The target is a sugar O-acetyltransferase from an unclassified Streptococcus.

Target sequence: MTSEREKMLAGQLYYAGDAELVALRDQARLYRQQVNQEMDGTKRSELMKEWLGSTGENVYVETPVTLDYGCHVHVGENFYANFGWMVLDTCPVTIGKNAMLGPNVQFYTTLHPLKAMERIAGPEYGASITICIFSR

Starting nanobody, numbered sequentially along the chain: QVQLQESGGGLVQPGGSLRLSCAASGSISSPNFMGWYRQAPGKQRELVAAILRRGIINYADSVKGRFTISRDNAKNTVYLQMNSLKPEDTAVYYCTAYVPADLKTYWGQGTQVTVSS

This is the structural model for those sequences.
Amino acid sequence: MTSEREKMLAGQLYYAGDAELVALRDQARLYRQQVNQEMDGTKRSELMKEWLGSTGENVYVETPVTLDYGCHVHVGENFYANFGWMVLDTCPVTIGKNAMLGPNVQFYTTLHPLKAMERIAGPEYGASITICIFSR
Amino acid sequence: QVQLQESGGGLVQPGGSLRLSCAASGSISSPNFMGWYRQAPGKQRELVAAILRRGIINYADSVKGRFTISRDNAKNTVYLQMNSLKPEDTAVYYCTAYVPADLKTYWGQGTQVTVSS
Repeated sequence: MTSEREKMLAGQLYYAGDAELVALRDQARLYRQQVNQEMDGTKRSELMKEWLGSTGENVYVETPVTLDYGCHVHVGENFYANFGWMVLDTCPVTIGKNAMLGPNVQFYTTLHPLKAMERIAGPEYGASITICIFSR
Repeated sequence: QVQLQESGGGLVQPGGSLRLSCAASGSISSPNFMGWYRQAPGKQRELVAAILRRGIINYADSVKGRFTISRDNAKNTVYLQMNSLKPEDTAVYYCTAYVPADLKTYWGQGTQVTVSS
């Protein structure tokens, strides 16, 4: 059986009201609250490692941070994001090692159907984002 | 195959108490997130209480001060102590756990809680 999460991650039409997807967003909201309240950068980095789908050892983000799920965001080693990082990770977002994001960088994998009939029915879809960053 | 199993539901009078338990069958890696949802007839499933591995807790406003969530990480078990129960707490209660190593959310089958005179 193909779950709504599997459909979502595959870029297929899916229903955002599915119980698993609602629970994953509830989890993300709790992580978002905790990350954005945590003034200790070391503790905040540990929360980010728990929240993100995968990371390297060194992860540092300024607040606020807003991830729709978080668990579908994958970052490489030595990741830095300045304040205002926002990701709609309906589909996976993969960022390579040594990335340094400036303020207010936003990634949107969420799309809405272009046809009115699909929009009225409420399903959504997306496309993955991959960013390869190599340091010289 | 991992399954979550709720226990502790039942019929109770208003003002009464119940303690729900939920344990994983089989071997699971430590969940990041464990929680309780409930669904009354004709309503959407709603979050009641959640607890992160680090012990950080969130409650729905409707249950704050009456319900207490806790977890035993060694047993991968989550509990919900429900005090001062009201008729509006009547619902099927589902436990859930997110296991990042599996990239999977697990759900129990639900346990009925009925609060009635």

All structures and binding outcomes here are computational predictions, and none has been measured.

## Threonine at 98

Problem: What does swapping Y to T at position 98, in the binder's CDR3, do?

Solution: The variant is predicted to bind worse. Tyrosine hydrogen-bonds to the target's R5 and lies against its L24 and Q27. Threonine touches and hydrogen-bonds to Q27 but seems too short to reach the others. The starting sequence remains the working design.

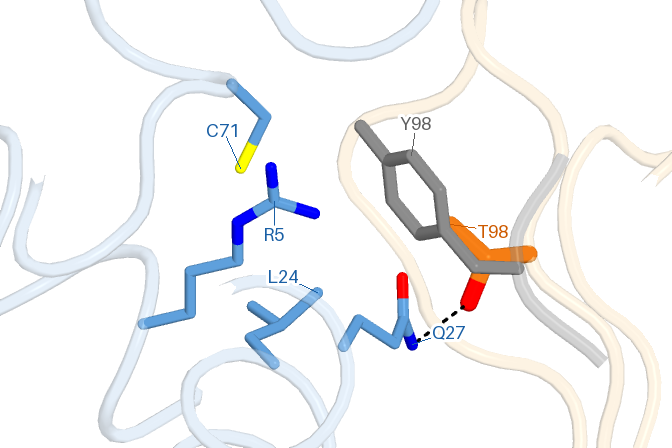
Y to T at position 98, with the old side chain gray, the new one orange, and target R5, L24, Q27 and C71 blue. Each close-up shows one of several predicted models, with close polar atoms joined by dashes; the description keeps to bonds found in a majority of the models.

## Lysine at 100

Problem: How does P to K at position 100, also in CDR3, fare?

Solution: It brings a predicted gain and becomes the working design. Proline has no lasting contact, whereas lysine hydrogen-bonds to the backbone of target K49, E50 and L52 and rests against G53. A helix ends here, and its exposed carbonyl oxygens probably suit a positive amine. Binder N32 gives up its own bond to the E50 backbone.

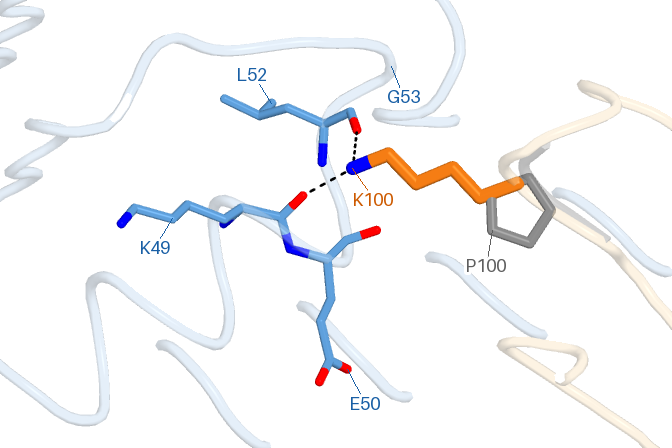
P to K at position 100, with target K49, E50, L52 and G53.

## Phenylalanine at 52

Problem: What follows from L to F at position 52, in CDR2?

Solution: Predicted binding is worse, so leucine stays. Both side chains meet target L30 and Y31, but with phenylalanine the binder's R54, I56 and T105 lose packing contacts. The larger, rigid ring may nudge its surroundings out of place.

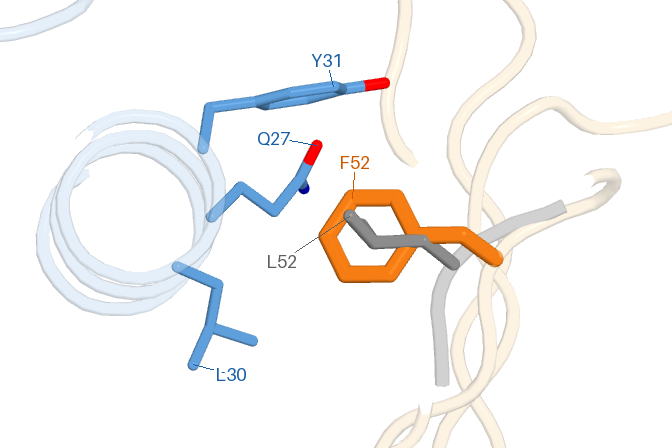
L to F at position 52, with target Q27, L30 and Y31.

## Leucine at 33

Problem: What about F to L at position 33, in CDR1?

Solution: Predicted binding is about the same, and the swap is not kept. Leucine leans on target Q27 as phenylalanine does, although binder I56 and T105 lose contacts. A sizeable nonpolar side chain seems enough here, even without a ring.

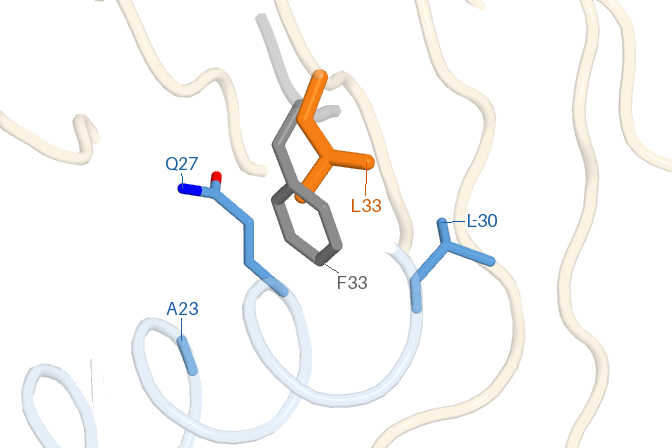
F to L at position 33, with target A23, Q27 and L30.

## Tryptophan at 32, alanine at 98

Problem: What if N to W at position 32, in CDR1, accompanies Y to A at position 98?

Solution: The result is a large predicted loss, and neither swap is kept. N32 only grazes the target, while Y98 covers target L24 and Q27. The variant cannot be placed reliably, so its contacts are unknown. Removing the tyrosine ring plausibly hurts, but tryptophan's bulk could too.

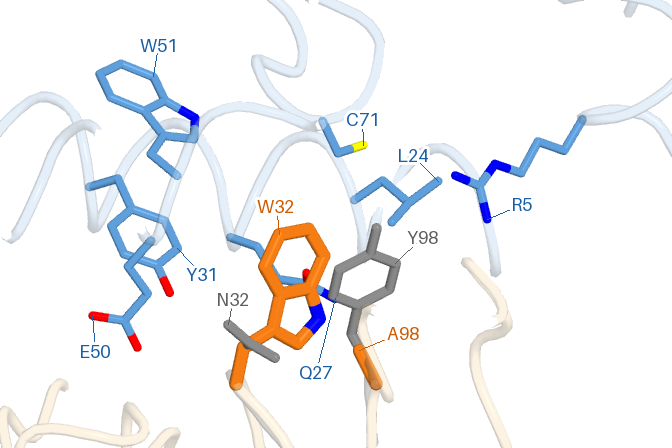
N to W at position 32 and Y to A at position 98, with target residues including L24, Q27 and Y31.

## Threonine at 33, glutamine at 98

Problem: How do F to T at position 33 and Y to Q at position 98 fare together?

Solution: The pair is predicted to bind far worse and is dropped. Binder T33 hydrogen-bonds to target Q27, and binder Q98 to the backbone of target A23, but position 98 no longer touches L24. The new bonds apparently cannot replace the lost aromatic surface, perhaps because polar groups must shed water to form them.

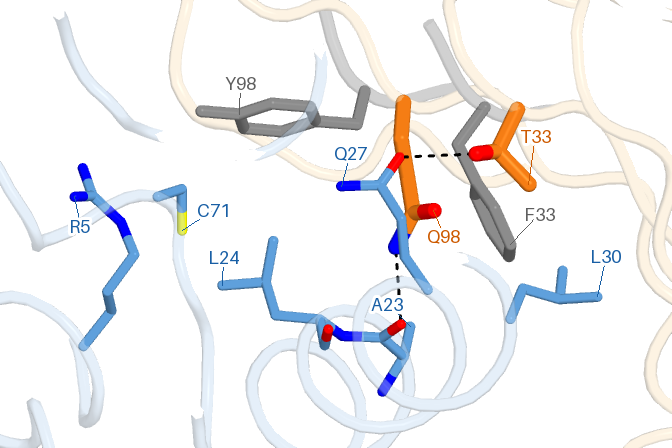
F to T at position 33 and Y to Q at position 98, with target residues including A23, L24 and Q27.

## Isoleucine at 103

Problem: What is the effect of L to I at position 103, in CDR3?

Solution: It gives a predicted loss, so leucine remains. Isoleucine keeps the backbone hydrogen bond to target R5 and adds packing against R5 and C71. However, binder L52 and I56 leave target L30, and binder R45 leaves A19. Branching nearer the backbone may shift how the whole nanobody sits.

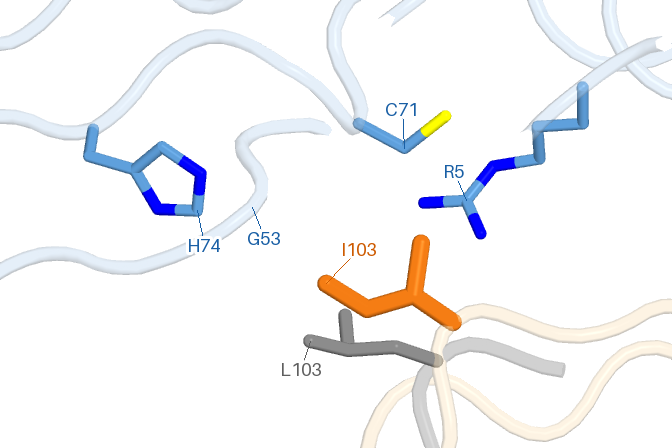
L to I at position 103, with target R5, G53, C71 and H74.

## Glutamine at 33

Problem: How does the design respond to F to Q at position 33?

Solution: It is predicted to bind worse, and phenylalanine stays. Glutamine still touches target Q27, while binder R54, I56 and T105 lose packing contacts. Leucine is tolerated at a similar size, which suggests that this spot prefers a largely nonpolar surface.

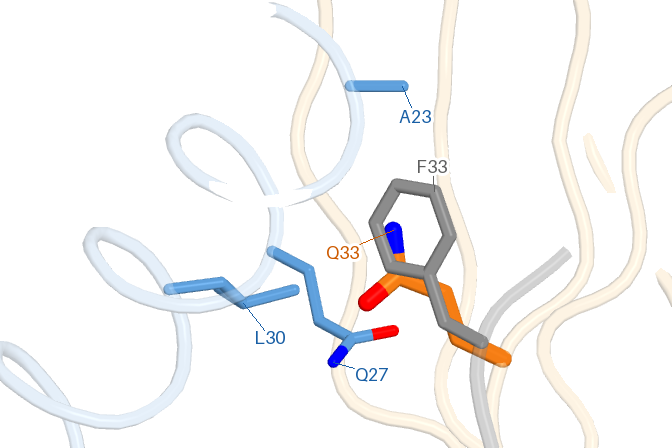
F to Q at position 33, with target A23, Q27 and L30.

## Phenylalanine at 98, alanine at 100

Problem: What comes of Y to F at position 98 with K to A at position 100?

Solution: Predicted binding falls sharply, and the working design stands. Alanine cannot make lysine's bonds to the target backbone, and phenylalanine lacks the hydroxyl of the tyrosine that lies on target L24 and Q27. No dependable bound arrangement emerges, and the two effects cannot be separated.

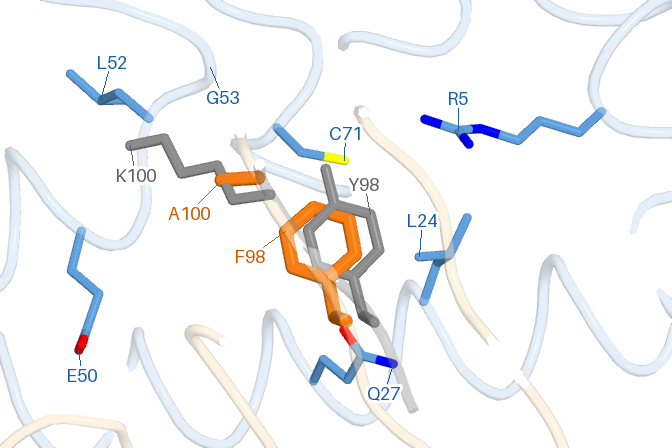
Y to F at position 98 and K to A at position 100, with target residues including L24, Q27, E50 and L52.

## Tyrosine at 33

Problem: What does F to Y at position 33 do?

Solution: The variant is predicted to bind better and becomes the working design. Phenylalanine sits against target Q27, while tyrosine also reaches D26 and L30. Binder L103 additionally meets target G53. No new hydrogen bond appears, so the benefit may come from a slightly longer aromatic side chain covering more of the helix.

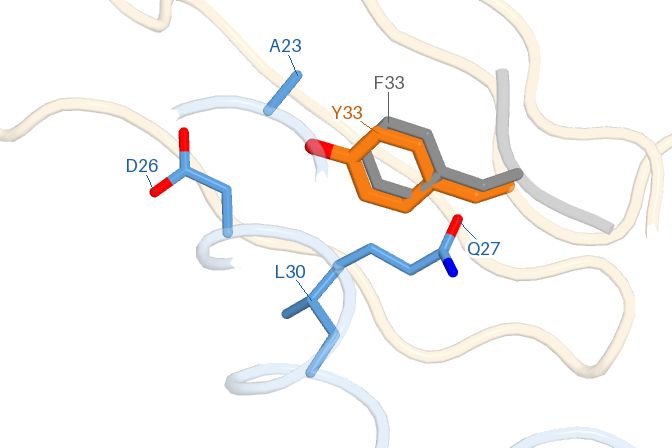
F to Y at position 33, with target A23, D26, Q27 and L30.

## Phenylalanine at 33, histidine at 52

Problem: What happens with Y to F at position 33 plus L to H at position 52?

Solution: A large predicted loss rules the pair out. Binder F33 touches target Q27, L30 and Y31 but misses D26. Histidine abandons leucine's place on L30 and Y31 to hydrogen-bond with target E50. Undoing the tyrosine gain probably explains part of the drop, and losing leucine's nonpolar contact may add to it.

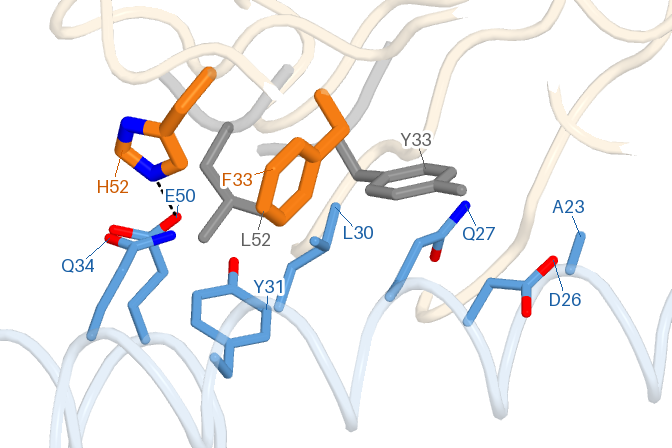
Y to F at position 33 and L to H at position 52, with target residues including D26, L30, Y31 and E50.

## Isoleucine at 32, glycine at 56

Problem: How about N to I at position 32 with I to G at position 56, in CDR2?

Solution: Together they give a predicted gain, and both enter the working design. Asparagine only brushes target Y31 and E50, whereas isoleucine nestles against both and hydrogen-bonds to Y31 through its backbone. Glycine largely gives up the contact with target Q34, and binder Y33 slips off L30. Closer packing at 32 or a more flexible CDR2 could be responsible, as neither swap is tested alone.

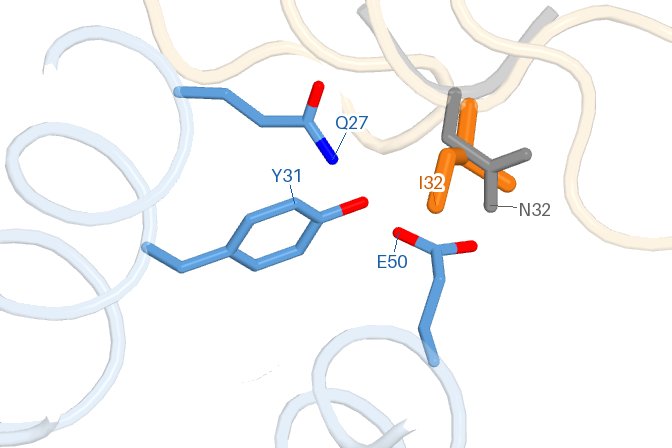
N to I at position 32, with target Q27, Y31 and E50.

## Phenylalanine at 50, asparagine at 52

Problem: Within CDR2, what do A to F at position 50 and L to N at position 52 do?

Solution: They are predicted to bind far worse and are discarded. Alanine scarcely meets the target, while phenylalanine presses on its D26 and Q27. Asparagine stays on target L30 and Y31 and hydrogen-bonds to Q34. Yet binder I32 loses Y31, and N58 loses L30. Crowding at 50, polarity at 52, or both may be the cause.

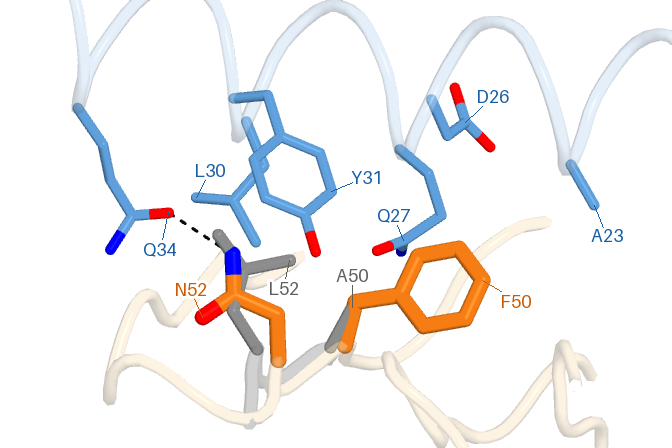
A to F at position 50 and L to N at position 52, with target residues including D26, Q27, L30 and Q34.

## Leucine at 51

Problem: What is the outcome of I to L at position 51, in CDR2?

Solution: Predicted binding hardly changes, and isoleucine is retained. It has no consistent target contact, and leucine merely skims target L30. Binder K100 gains a hydrogen bond to the backbone of target G53 while binder I32 loses its bond to Y31, changes that may offset each other.

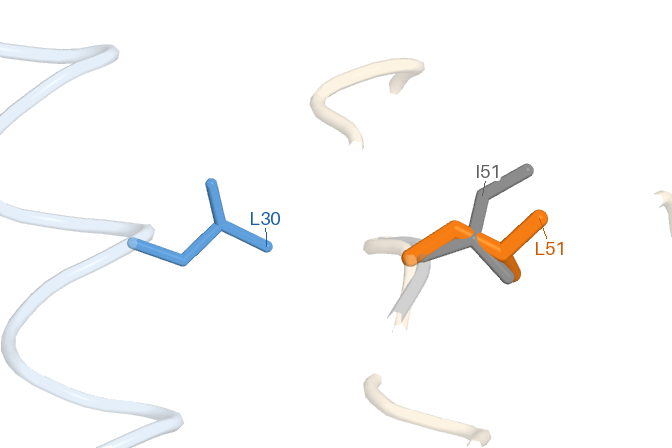
I to L at position 51, with target L30.

## Glycine at 52, isoleucine at 103

Problem: How does L to G at position 52 fare alongside L to I at position 103?

Solution: The predicted loss is large, so both leucines stay. Glycine has no side chain to cover target L30 and Y31. Isoleucine touches target R5 but loses the backbone bond to it and the contact with G53. The swap at 103 was unfavorable alone in an earlier design, and emptying position 52 likely compounds that.

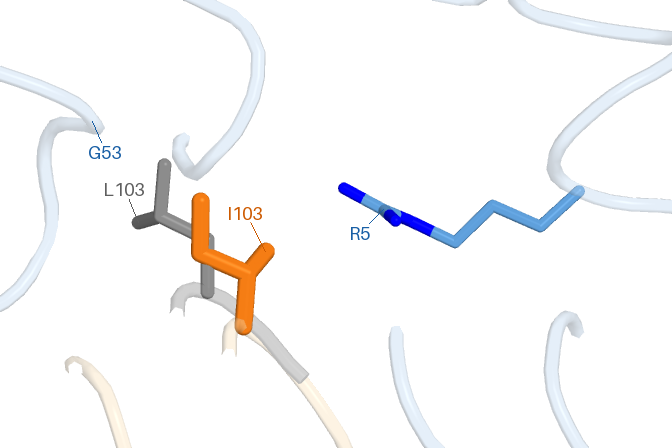
L to I at position 103, with target R5 and G53.

## Methionine at 50, valine at 57

Problem: What results from A to M at position 50 with I to V at position 57, both in CDR2?

Solution: The variant is predicted to bind worse and is set aside. Methionine extends to target D26, Q27 and L30, but binder Y98 loses its contact with Q27. Position 57 only grazes L30 either way. Methionine may compete for occupied space, though valine's part cannot be excluded.

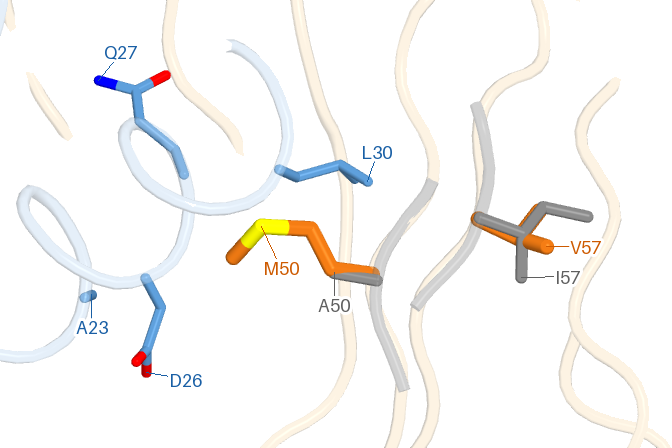
A to M at position 50 and I to V at position 57, with target A23, D26, Q27 and L30.

## Isoleucine at 52

Problem: What does L to I at position 52 change?

Solution: Predicted binding stays about level, and leucine is kept. Isoleucine preserves the contacts with target L30 and Y31 and adds Q34. Either medium-sized aliphatic side chain seems to fit this nonpolar patch.

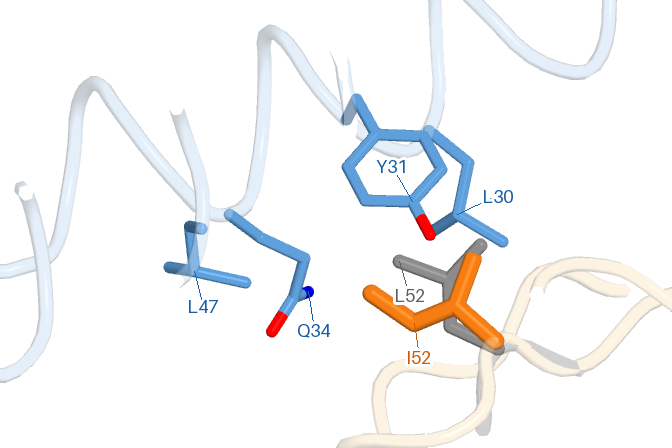
L to I at position 52, with target L30, Y31, Q34 and L47.

## Lysine at 53

Problem: What about R to K at position 53, in CDR2?

Solution: There is no clear predicted change, so arginine remains. Its salt bridge to target E50 gives way to a faint touch from lysine. That bridge may matter little, perhaps because binder R54 also pairs with E50 in the working design.

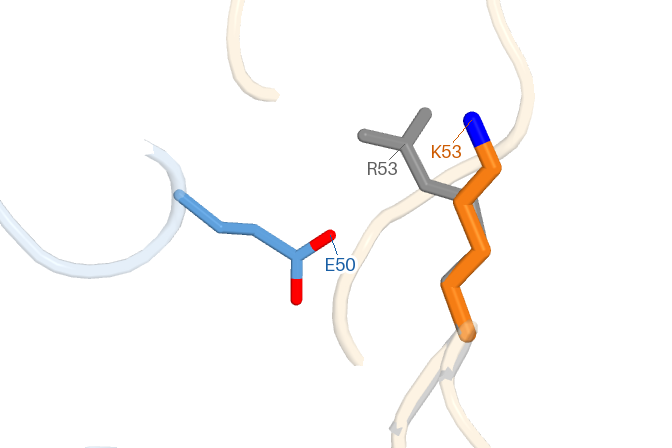
R to K at position 53, with target E50.

## What this target wants

The best design overall carries N to I at position 32, F to Y at position 33, I to G at position 56 and P to K at position 100. It is predicted to bind far better than the start, with a confidently modelled interface.

Final sequence: QVQLQESGGGLVQPGGSLRLSCAASGSISSPIYMGWYRQAPGKQRELVAAILRRGGINYADSVKGRFTISRDNAKNTVYLQMNSLKPEDTAVYYCTAYVKADLKTYWGQGTQVTVSS

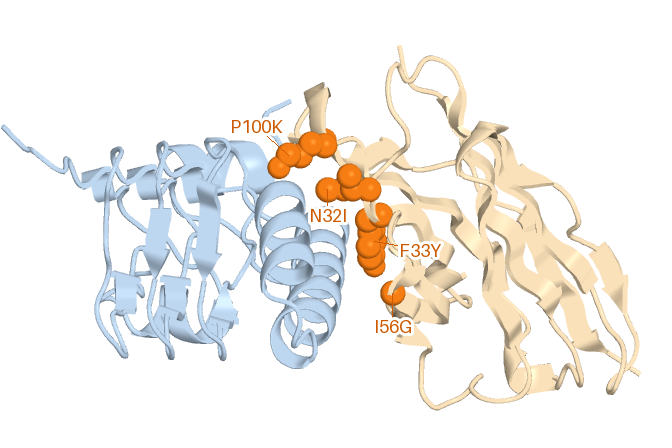
The final complex, with the target pale blue, the binder pale orange and the side chains changed from the start as orange spheres.

The predictions favor covering the target helix from A23 to Y31 with aromatic and aliphatic side chains. On the binder, that means tyrosine at 33 against Q27, tyrosine at 98 against L24 and Q27, and leucine or isoleucine at 52 against L30 and Y31. Isoleucine at 32, beside Y31 and E50, is favored jointly with glycine at 56. Binder Y37, N58 and W107 also line this helix, though none is varied.

Nearby, the predictions favor lysine at 100 for the backbone of target K49, E50 and L52, and leucine at 103, whose backbone bonds to target R5. The binder's R54, also untested, forms salt bridges with target E46 and E50.

The predictions argue against glutamine at 33, phenylalanine at 52, threonine at 98 and isoleucine at 103. Bulk at 50 and polar residues or glycine at 52 also look unfavorable, though only in paired swaps. Above all, they discourage adding a hydrogen bond or local contact at the expense of packing already in place.